User: Which surface of the target, a DUF3060 domain-containing protein from Mycobacteriaceae, does this nanobody cover?

Target: MNWTTVAGALATCVVTIAVTPAAPPPAAHAKNGDTHVTGQGLEQTLDCNESTLIVNGTSNIVTAKGTCWAVTVMGSSNTVVADTVVNDITVYGWDATVFYKNGDPFIWDRGRELGMVNRIQRVGP

Starting nanobody: QVQLQESGGGLVQPGGSLRLSCIASGRVSDIYDVGWFRQVPGKERTFVSGISWDGDSTYYVNSVKGRFTISRDRAKNTVYLQMNSLKPEDTAVYYCAAWDISTYDYYWGQGTQVTVSS

Predicted starting complex, target first:
Amino acid sequence: MNWTTVAGALATCVVTIAVTPAAPPPAAHAKNGDTHVTGQGLEQTLDCNESTLIVNGTSNIVTAKGTCWAVTVMGSSNTVVADTVVNDITVYGWDATVFYKNGDPFIWDRGRELGMVNRIQRVGP
Amino acid sequence: QVQLQESGGGLVQPGGSLRLSCIASGRVSDIYDVGWFRQVPGKERTFVSGISWDGDSTYYVNSVKGRFTISRDRAKNTVYLQMNSLKPEDTAVYYCAAWDISTYDYYWGQGTQVTVSS
Repeated sequence: MNWTTVAGALATCVVTIAVTPAAPPPAAHAKNGDTHVTGQGLEQTLDCNESTLIVNGTSNIVTAKGTCWAVTVMGSSNTVVADTVVNDITVYGWDATVFYKNGDPFIWDRGRELGMVNRIQRVGP
Repeated sequence: QVQLQESGGGLVQPGGSLRLSCIASGRVSDIYDVGWFRQVPGKERTFVSGISWDGDSTYYVNSVKGRFTISRDRAKNTVYLQMNSLKPEDTAVYYCAAWDISTYDYYWGQGTQVTVSS
């Protein structure tokens, strides 16, 4: 058996490994970074532009147009109405309301794990 | 870094009252929301009441609504829980916890025992 056969075997091994890099999904970070709304009693309409929307503070109302990669709500009594959420909706704190129209995000109510009450619901267009 | 210390617990008869205090120290400028929780041995901590740090939004679970009042003194970095009409079922260790906006983390106090019995 000659040395050219050995070279062929190397190529086949590499091919099998390459097929498996159907990579795991990207990390839970937005391609366009974060969009922050932090304050007390703010009312904003914004284009999420594939960012992670982060709402913190008290009694803020955010209407998020377009596509959010994710929505994170902290603090108390904040309301988010989002068009589309892709990756996740994560809520800390209490008395939050997150409505979203489209997408199939993972829902993680971290406030509920501590006995706090939040509302996270898909709603109609 | 934020530190929280509870005080004001004790033994009280049914129908009595206690006032708990949660004093914050350290990097208090980053504290956002403060909640009171309680824990009975062998069970998970449960939320009781919360107050926003920079506003007046308050929240109470149904079992304490009308009996407990949460309030704060911004100048003293202190949150209070006034507990009236106490019942034996309110017996627990009471903890305050603060949401630190800069670290995205809850900081917990050491707890103060409240015992309601004859």

Advisor: It covers a patch made mostly of loops, running from the target's polar N56, T58 and S76 to its hydrophobic M74, W94, L114 and M116. All structures and binding outcomes here are computed, not measured. Numbering is sequential along each chain, rather than by an antibody scheme. Each step mutates the parent, the best design so far.

User: What does G50→Y do in CDR2?

Advisor: Predicted binding is greatly reduced. The binder's G50 just grazes target W94, and with tyrosine the nanobody cannot be placed reliably. There may be no room for a ring.

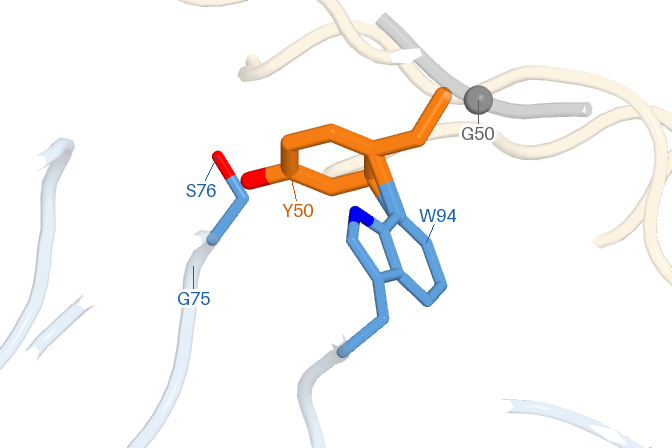
G50→Y, with the old residue gray, the new one orange, and target G75, S76 and W94 blue. Dashes in these pictures mark polar contacts in a single prediction; the text goes by what most predictions agree on, which may be fewer bonds.

User: And D33→N in CDR1?

Advisor: It comes out behind in the prediction. D33 lies against target G75 and W94 and hydrogen-bonds to the S76 backbone. The variant's placement is uncertain, but since asparagine is similar in size, aspartate's charge or second acceptor oxygen probably matters.

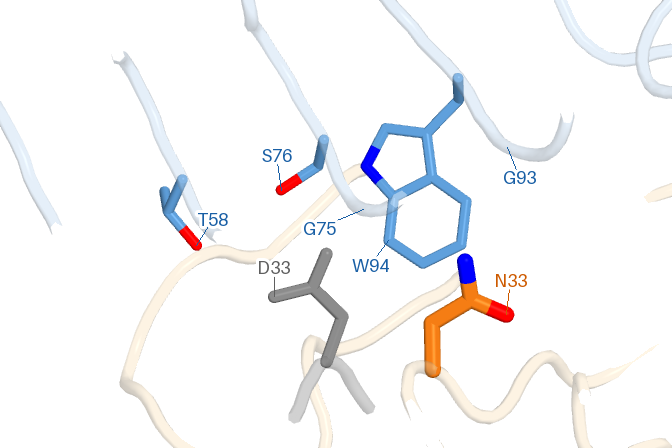
D33→N near target G75, S76 and W94.

User: What about S52→A + Y59→N?

Advisor: Predicted affinity decreases. In the parent, S52 touches target T58, while Y59 rests on target W94 and D95. No dependable pose emerges, and losing either the hydroxyl or the ring could be responsible.

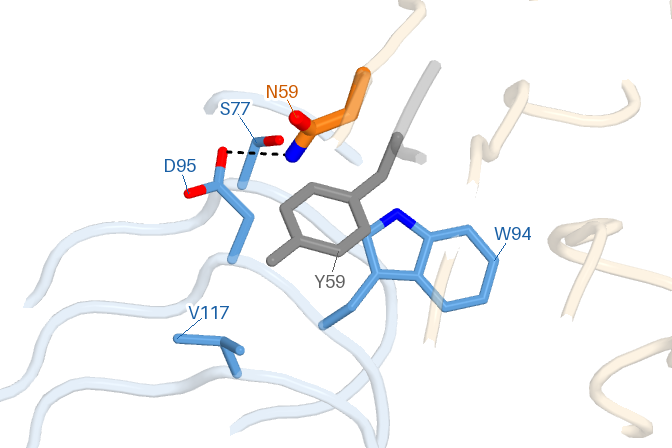
Y59→N beside target W94 and D95.

User: How does S52→Y fare?

Advisor: It is predicted to weaken binding sharply. Serine's contact with target T58 gives way to an unresolved pose, suggesting that an aromatic ring fits poorly against this loop.

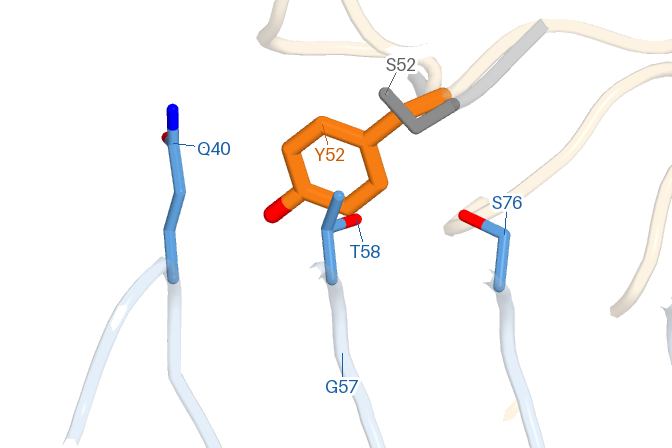
S52→Y overlaid on the parent's pose, near target T58 and S76.

User: And S57→Y + Y106→R?

Advisor: The pair falls far behind in the prediction, with no clear docking position. S57 hydrogen-bonds to target S77 in the parent, and Y106 covers target L114 and M116. A charge may suit those hydrophobic residues poorly, though this step cannot separate the mutations.

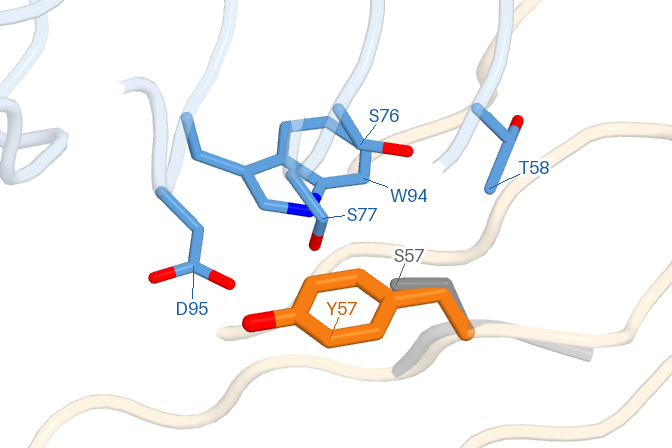
S57→Y overlaid on the parent's pose, near target S77 and D95.

User: What happens with G50→M + S52→W?

Advisor: Predicted affinity drops steeply. Two small residues facing target W94 and T58 become bulky. Crowding is plausible, but the modelled complex is too uncertain to show it.

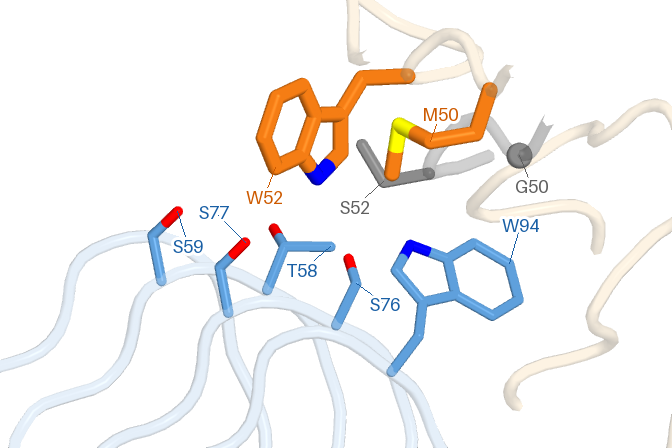
G50→M + S52→W near target T58, S76 and W94.

User: What about Y32→L + D33→R?

Advisor: This is predicted to destabilize the complex severely, leaving no trustworthy pose. Y32 and D33 hydrogen-bond to the target backbone at G57 and S76, respectively. Leucine's side chain cannot form such bonds and arginine reverses the charge, so both may contribute.

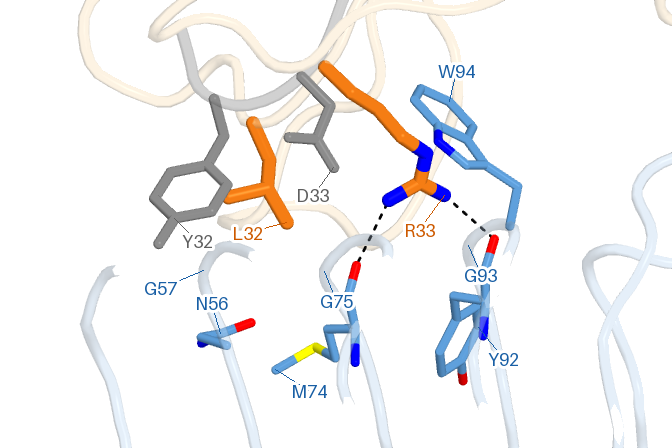
Y32→L + D33→R near target N56, G57 and W94.

User: And Y32→H + S52→R?

Advisor: Predicted binding is reduced. The ring against target N56 and G57 shrinks, while the residue by target T58 becomes long and charged. Without a reliable structure, the cause stays open.

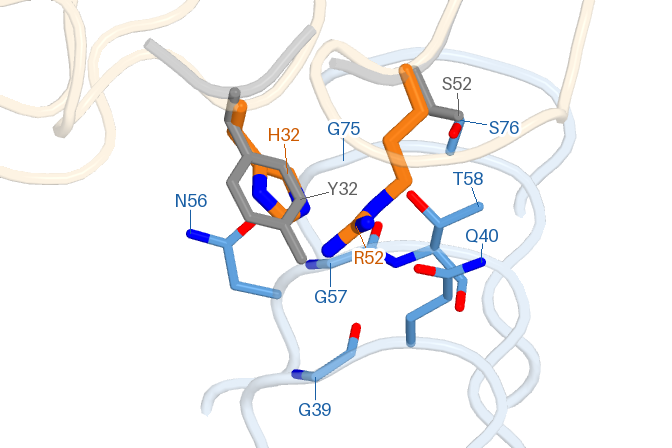
Y32→H + S52→R overlaid on the parent's pose, near target N56, G57 and T58.

User: How about Y32→N + W99→Y?

Advisor: Predicted binding is improved, and this becomes the parent. Binder position 32 trades its hold on target N56 and G57 for hydrogen bonds to Q40 and T58. In CDR3, W99 lies against target M74 and Y92, whereas Y99 hydrogen-bonds to N56 and touches G75. The binder's Y104 also gains contact with target N56, while its Y106 loses target L114. Smaller hydrogen-bonding side chains seem to suit this polar patch, though neither mutation can be credited alone.

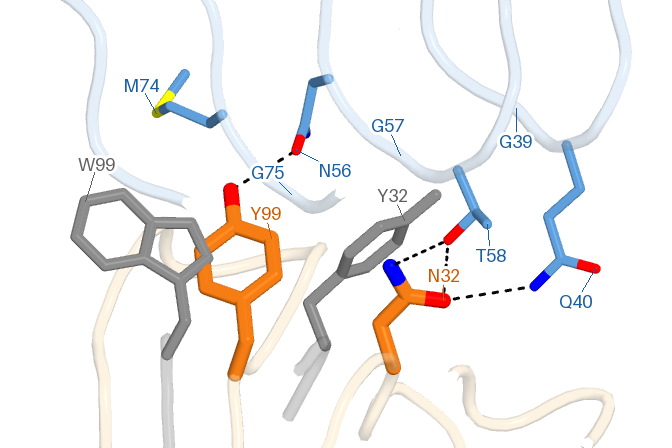
Y32→N + W99→Y among target Q40, N56, T58 and G75.

User: What does I101→S do?

Advisor: Predicted affinity decreases greatly. I101 nestles against target T38, N56 and G57, with its backbone hydrogen-bonded to N56. Serine could in principle keep that bond, yet the pose becomes uncertain, which points to lost nonpolar packing.

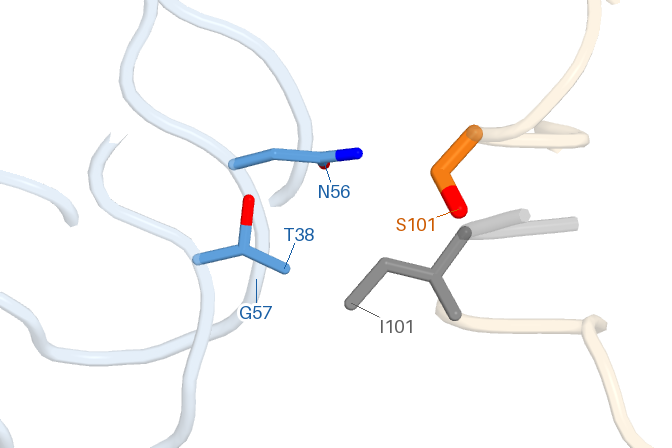
I101→S beside target T38, N56 and G57.

User: And S52→P + Y106→G?

Advisor: It comes out far behind in the prediction. The parent's S52 only brushes target T58, and its Y106 target G75, Y92 and G93. The variant docks differently, with P52 skimming target R110 and G106 near target N87 and D88. Either mutation might reshape its loop.

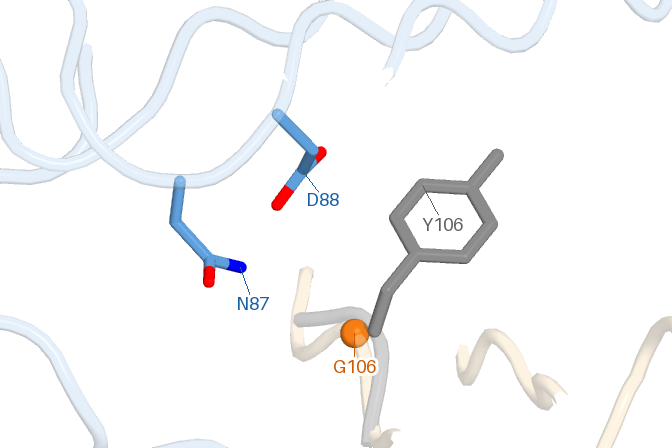
Y106→G near target N87 and D88, with the parent overlaid on the new pose.

User: What about D33→S + I51→F?

Advisor: The pair is predicted to weaken binding. S33 keeps contact with target W94 but lacks aspartate's hydrogen bonds to T58 and S76, a likely cost. Binder position 51 hardly reaches W94 either way. Elsewhere, the binder's S52 gains a bond to target S76 and its Y106 meets W94, while its F37 and Y59 lose target L114 and V117.

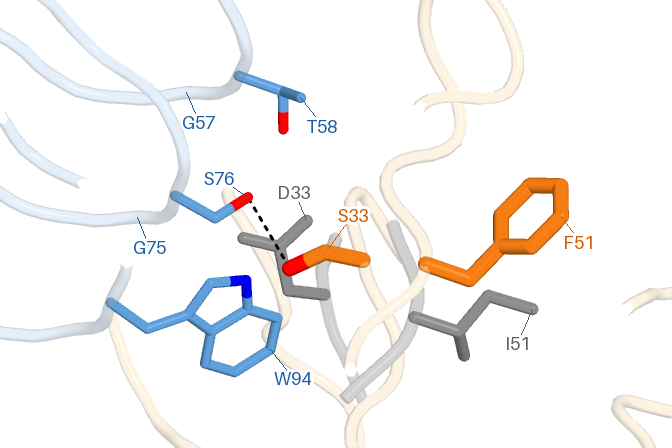
D33→S + I51→F near target T58, S76 and W94.

User: How does Y59→R fare?

Advisor: Predicted binding is reduced. Tyrosine rests on target W94 and V117; arginine instead forms a salt bridge with D95 and a hydrogen bond to S77. The pose shifts, and despite other new contacts, the binder's D33 and F47 lose their bonds to the target backbone at S76 and L114. The salt bridge apparently fails to repay those losses.

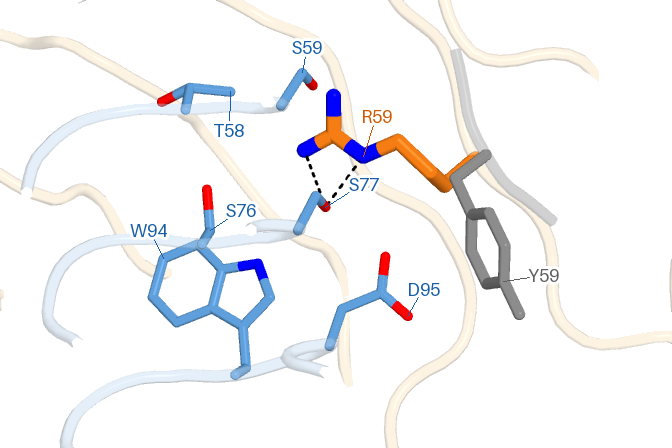
Y59→R near target S77, W94 and D95, with the parent overlaid on the new pose.

User: And G35→L + G50→M?

Advisor: This is predicted to destabilize the complex greatly, and no convincing pose remains. Both glycines lightly touch target W94, so side chains here may take space its ring needs.

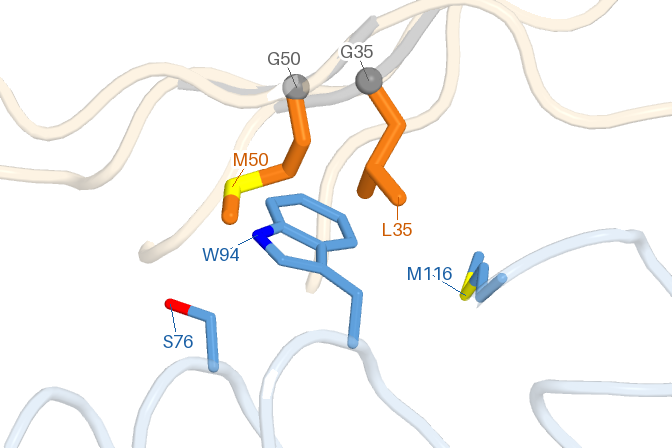
G35→L + G50→M overlaid on the parent's pose, near target W94 and M116.

User: What about I51→F + I101→S?

Advisor: Predicted affinity falls sharply, and the placement is unresolved. I51 scarcely meets target W94, whereas I101 sits against target T38, N56 and G57. Given its effect alone, I101→S could explain the loss.

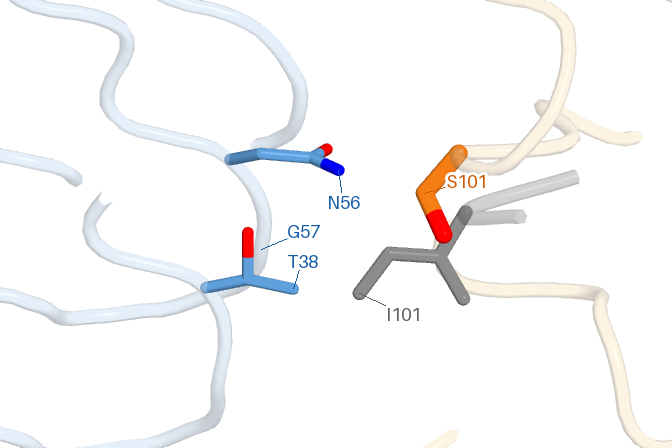
I101→S overlaid on the parent's pose, beside target T38, N56 and G57.

User: What does Y106→R do by itself?

Advisor: It lands far behind in the prediction, without a reliable pose. Y106 only skims target G75, Y92 and G93 in this parent, so its contacts do not explain so large a loss.

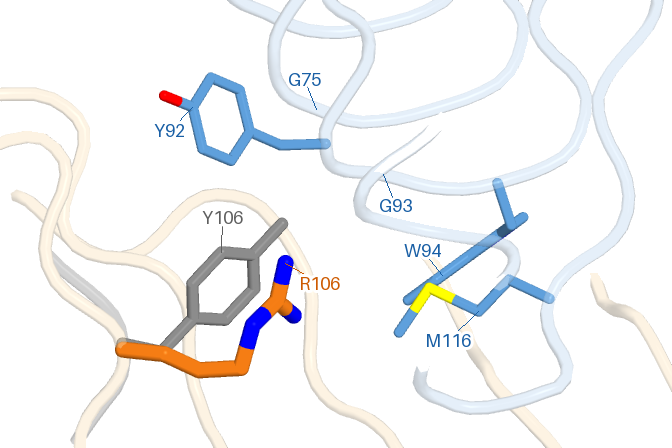
Y106→R overlaid on the parent's pose, near target G75, Y92 and G93.

User: And D56→G in CDR2?

Advisor: Predicted affinity increases greatly, making this the parent. Neither residue has a lasting target contact. The binder's Y106 gains target M116, while its D33 loses the bond to target T58 and its F47 loses target G115. These changes do not explain the gain; glycine may ease the loop's turn or remove an unfavorable charge.

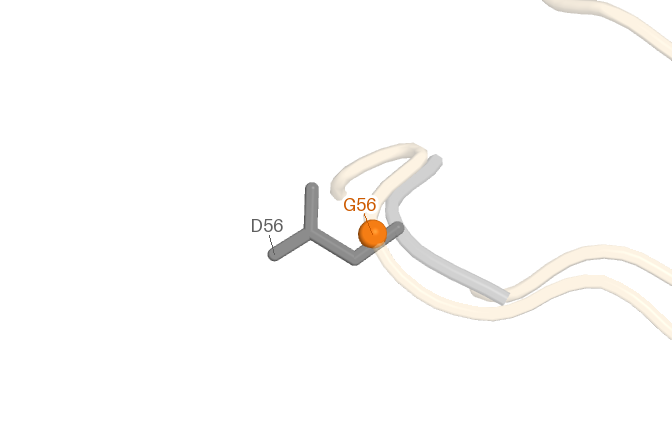
D56→G, with no target residue close enough to draw.

User: How about G55→I + D105→L?

Advisor: The pair is predicted to strengthen binding and is carried forward. Neither original residue touches the target consistently. I55 now leans on target Q40 and T58, while L105 just reaches target N2. The added packing may help, as may removing a charge, but their shares are unknown.

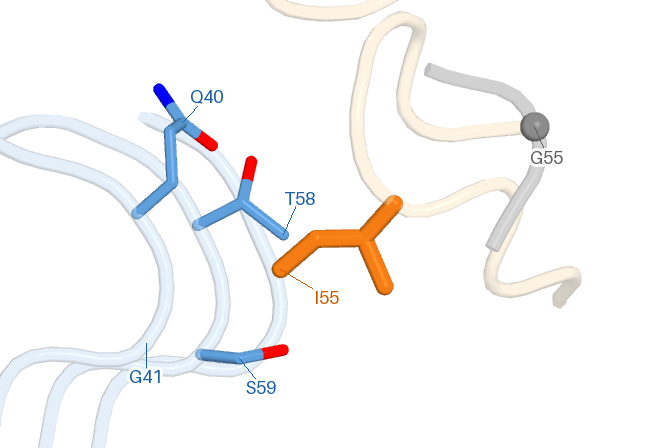
G55→I near target Q40 and T58, with the parent overlaid on the new pose.

User: Which design is best overall?

Advisor: The one carrying Y32→N + G55→I + D56→G + W99→Y + D105→L, which comes out far ahead of the start in the prediction and has a confidently modelled interface.

Its sequence: QVQLQESGGGLVQPGGSLRLSCIASGRVSDINDVGWFRQVPGKERTFVSGISWDIGSTYYVNSVKGRFTISRDRAKNTVYLQMNSLKPEDTAVYYCAAYDISTYLYYWGQGTQVTVSS

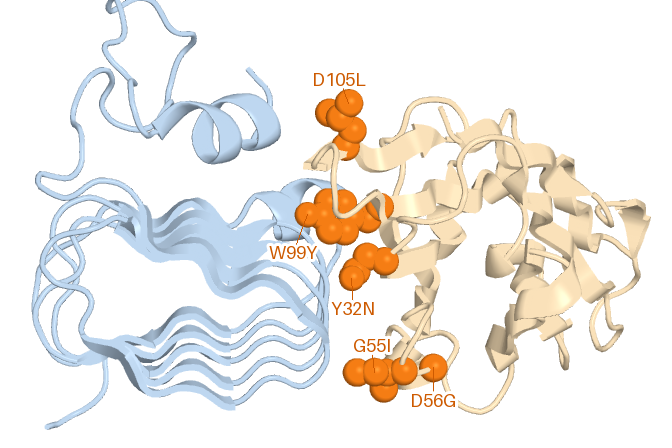
The whole final complex, with the target pale blue, the binder pale orange and side chains that differ from the start as orange spheres.

User: What does this target want from a binder?

Advisor: On the polar side, the predictions favor hydrogen-bonding partners: binder N32 for target Q40, G57 and T58, binder D33 for target S76, and binder Y99 for target N56. Nonpolar packing flanks them, with binder I101 on target T38 and N56, I55 on target Q40 and T58, and Y104 on target N56 and M74.

Over target W94, L114 and M116, the favored design keeps its aromatic F37, F47, Y59 and W108, although only Y59 is tested. The predictions also favor glycine at binder positions 50 and 56, serine at 52 and tyrosine at 106. They disfavor bulk at 50, an aromatic ring at 52, replacing D33, serine at 101, and arginine at 59 or 106.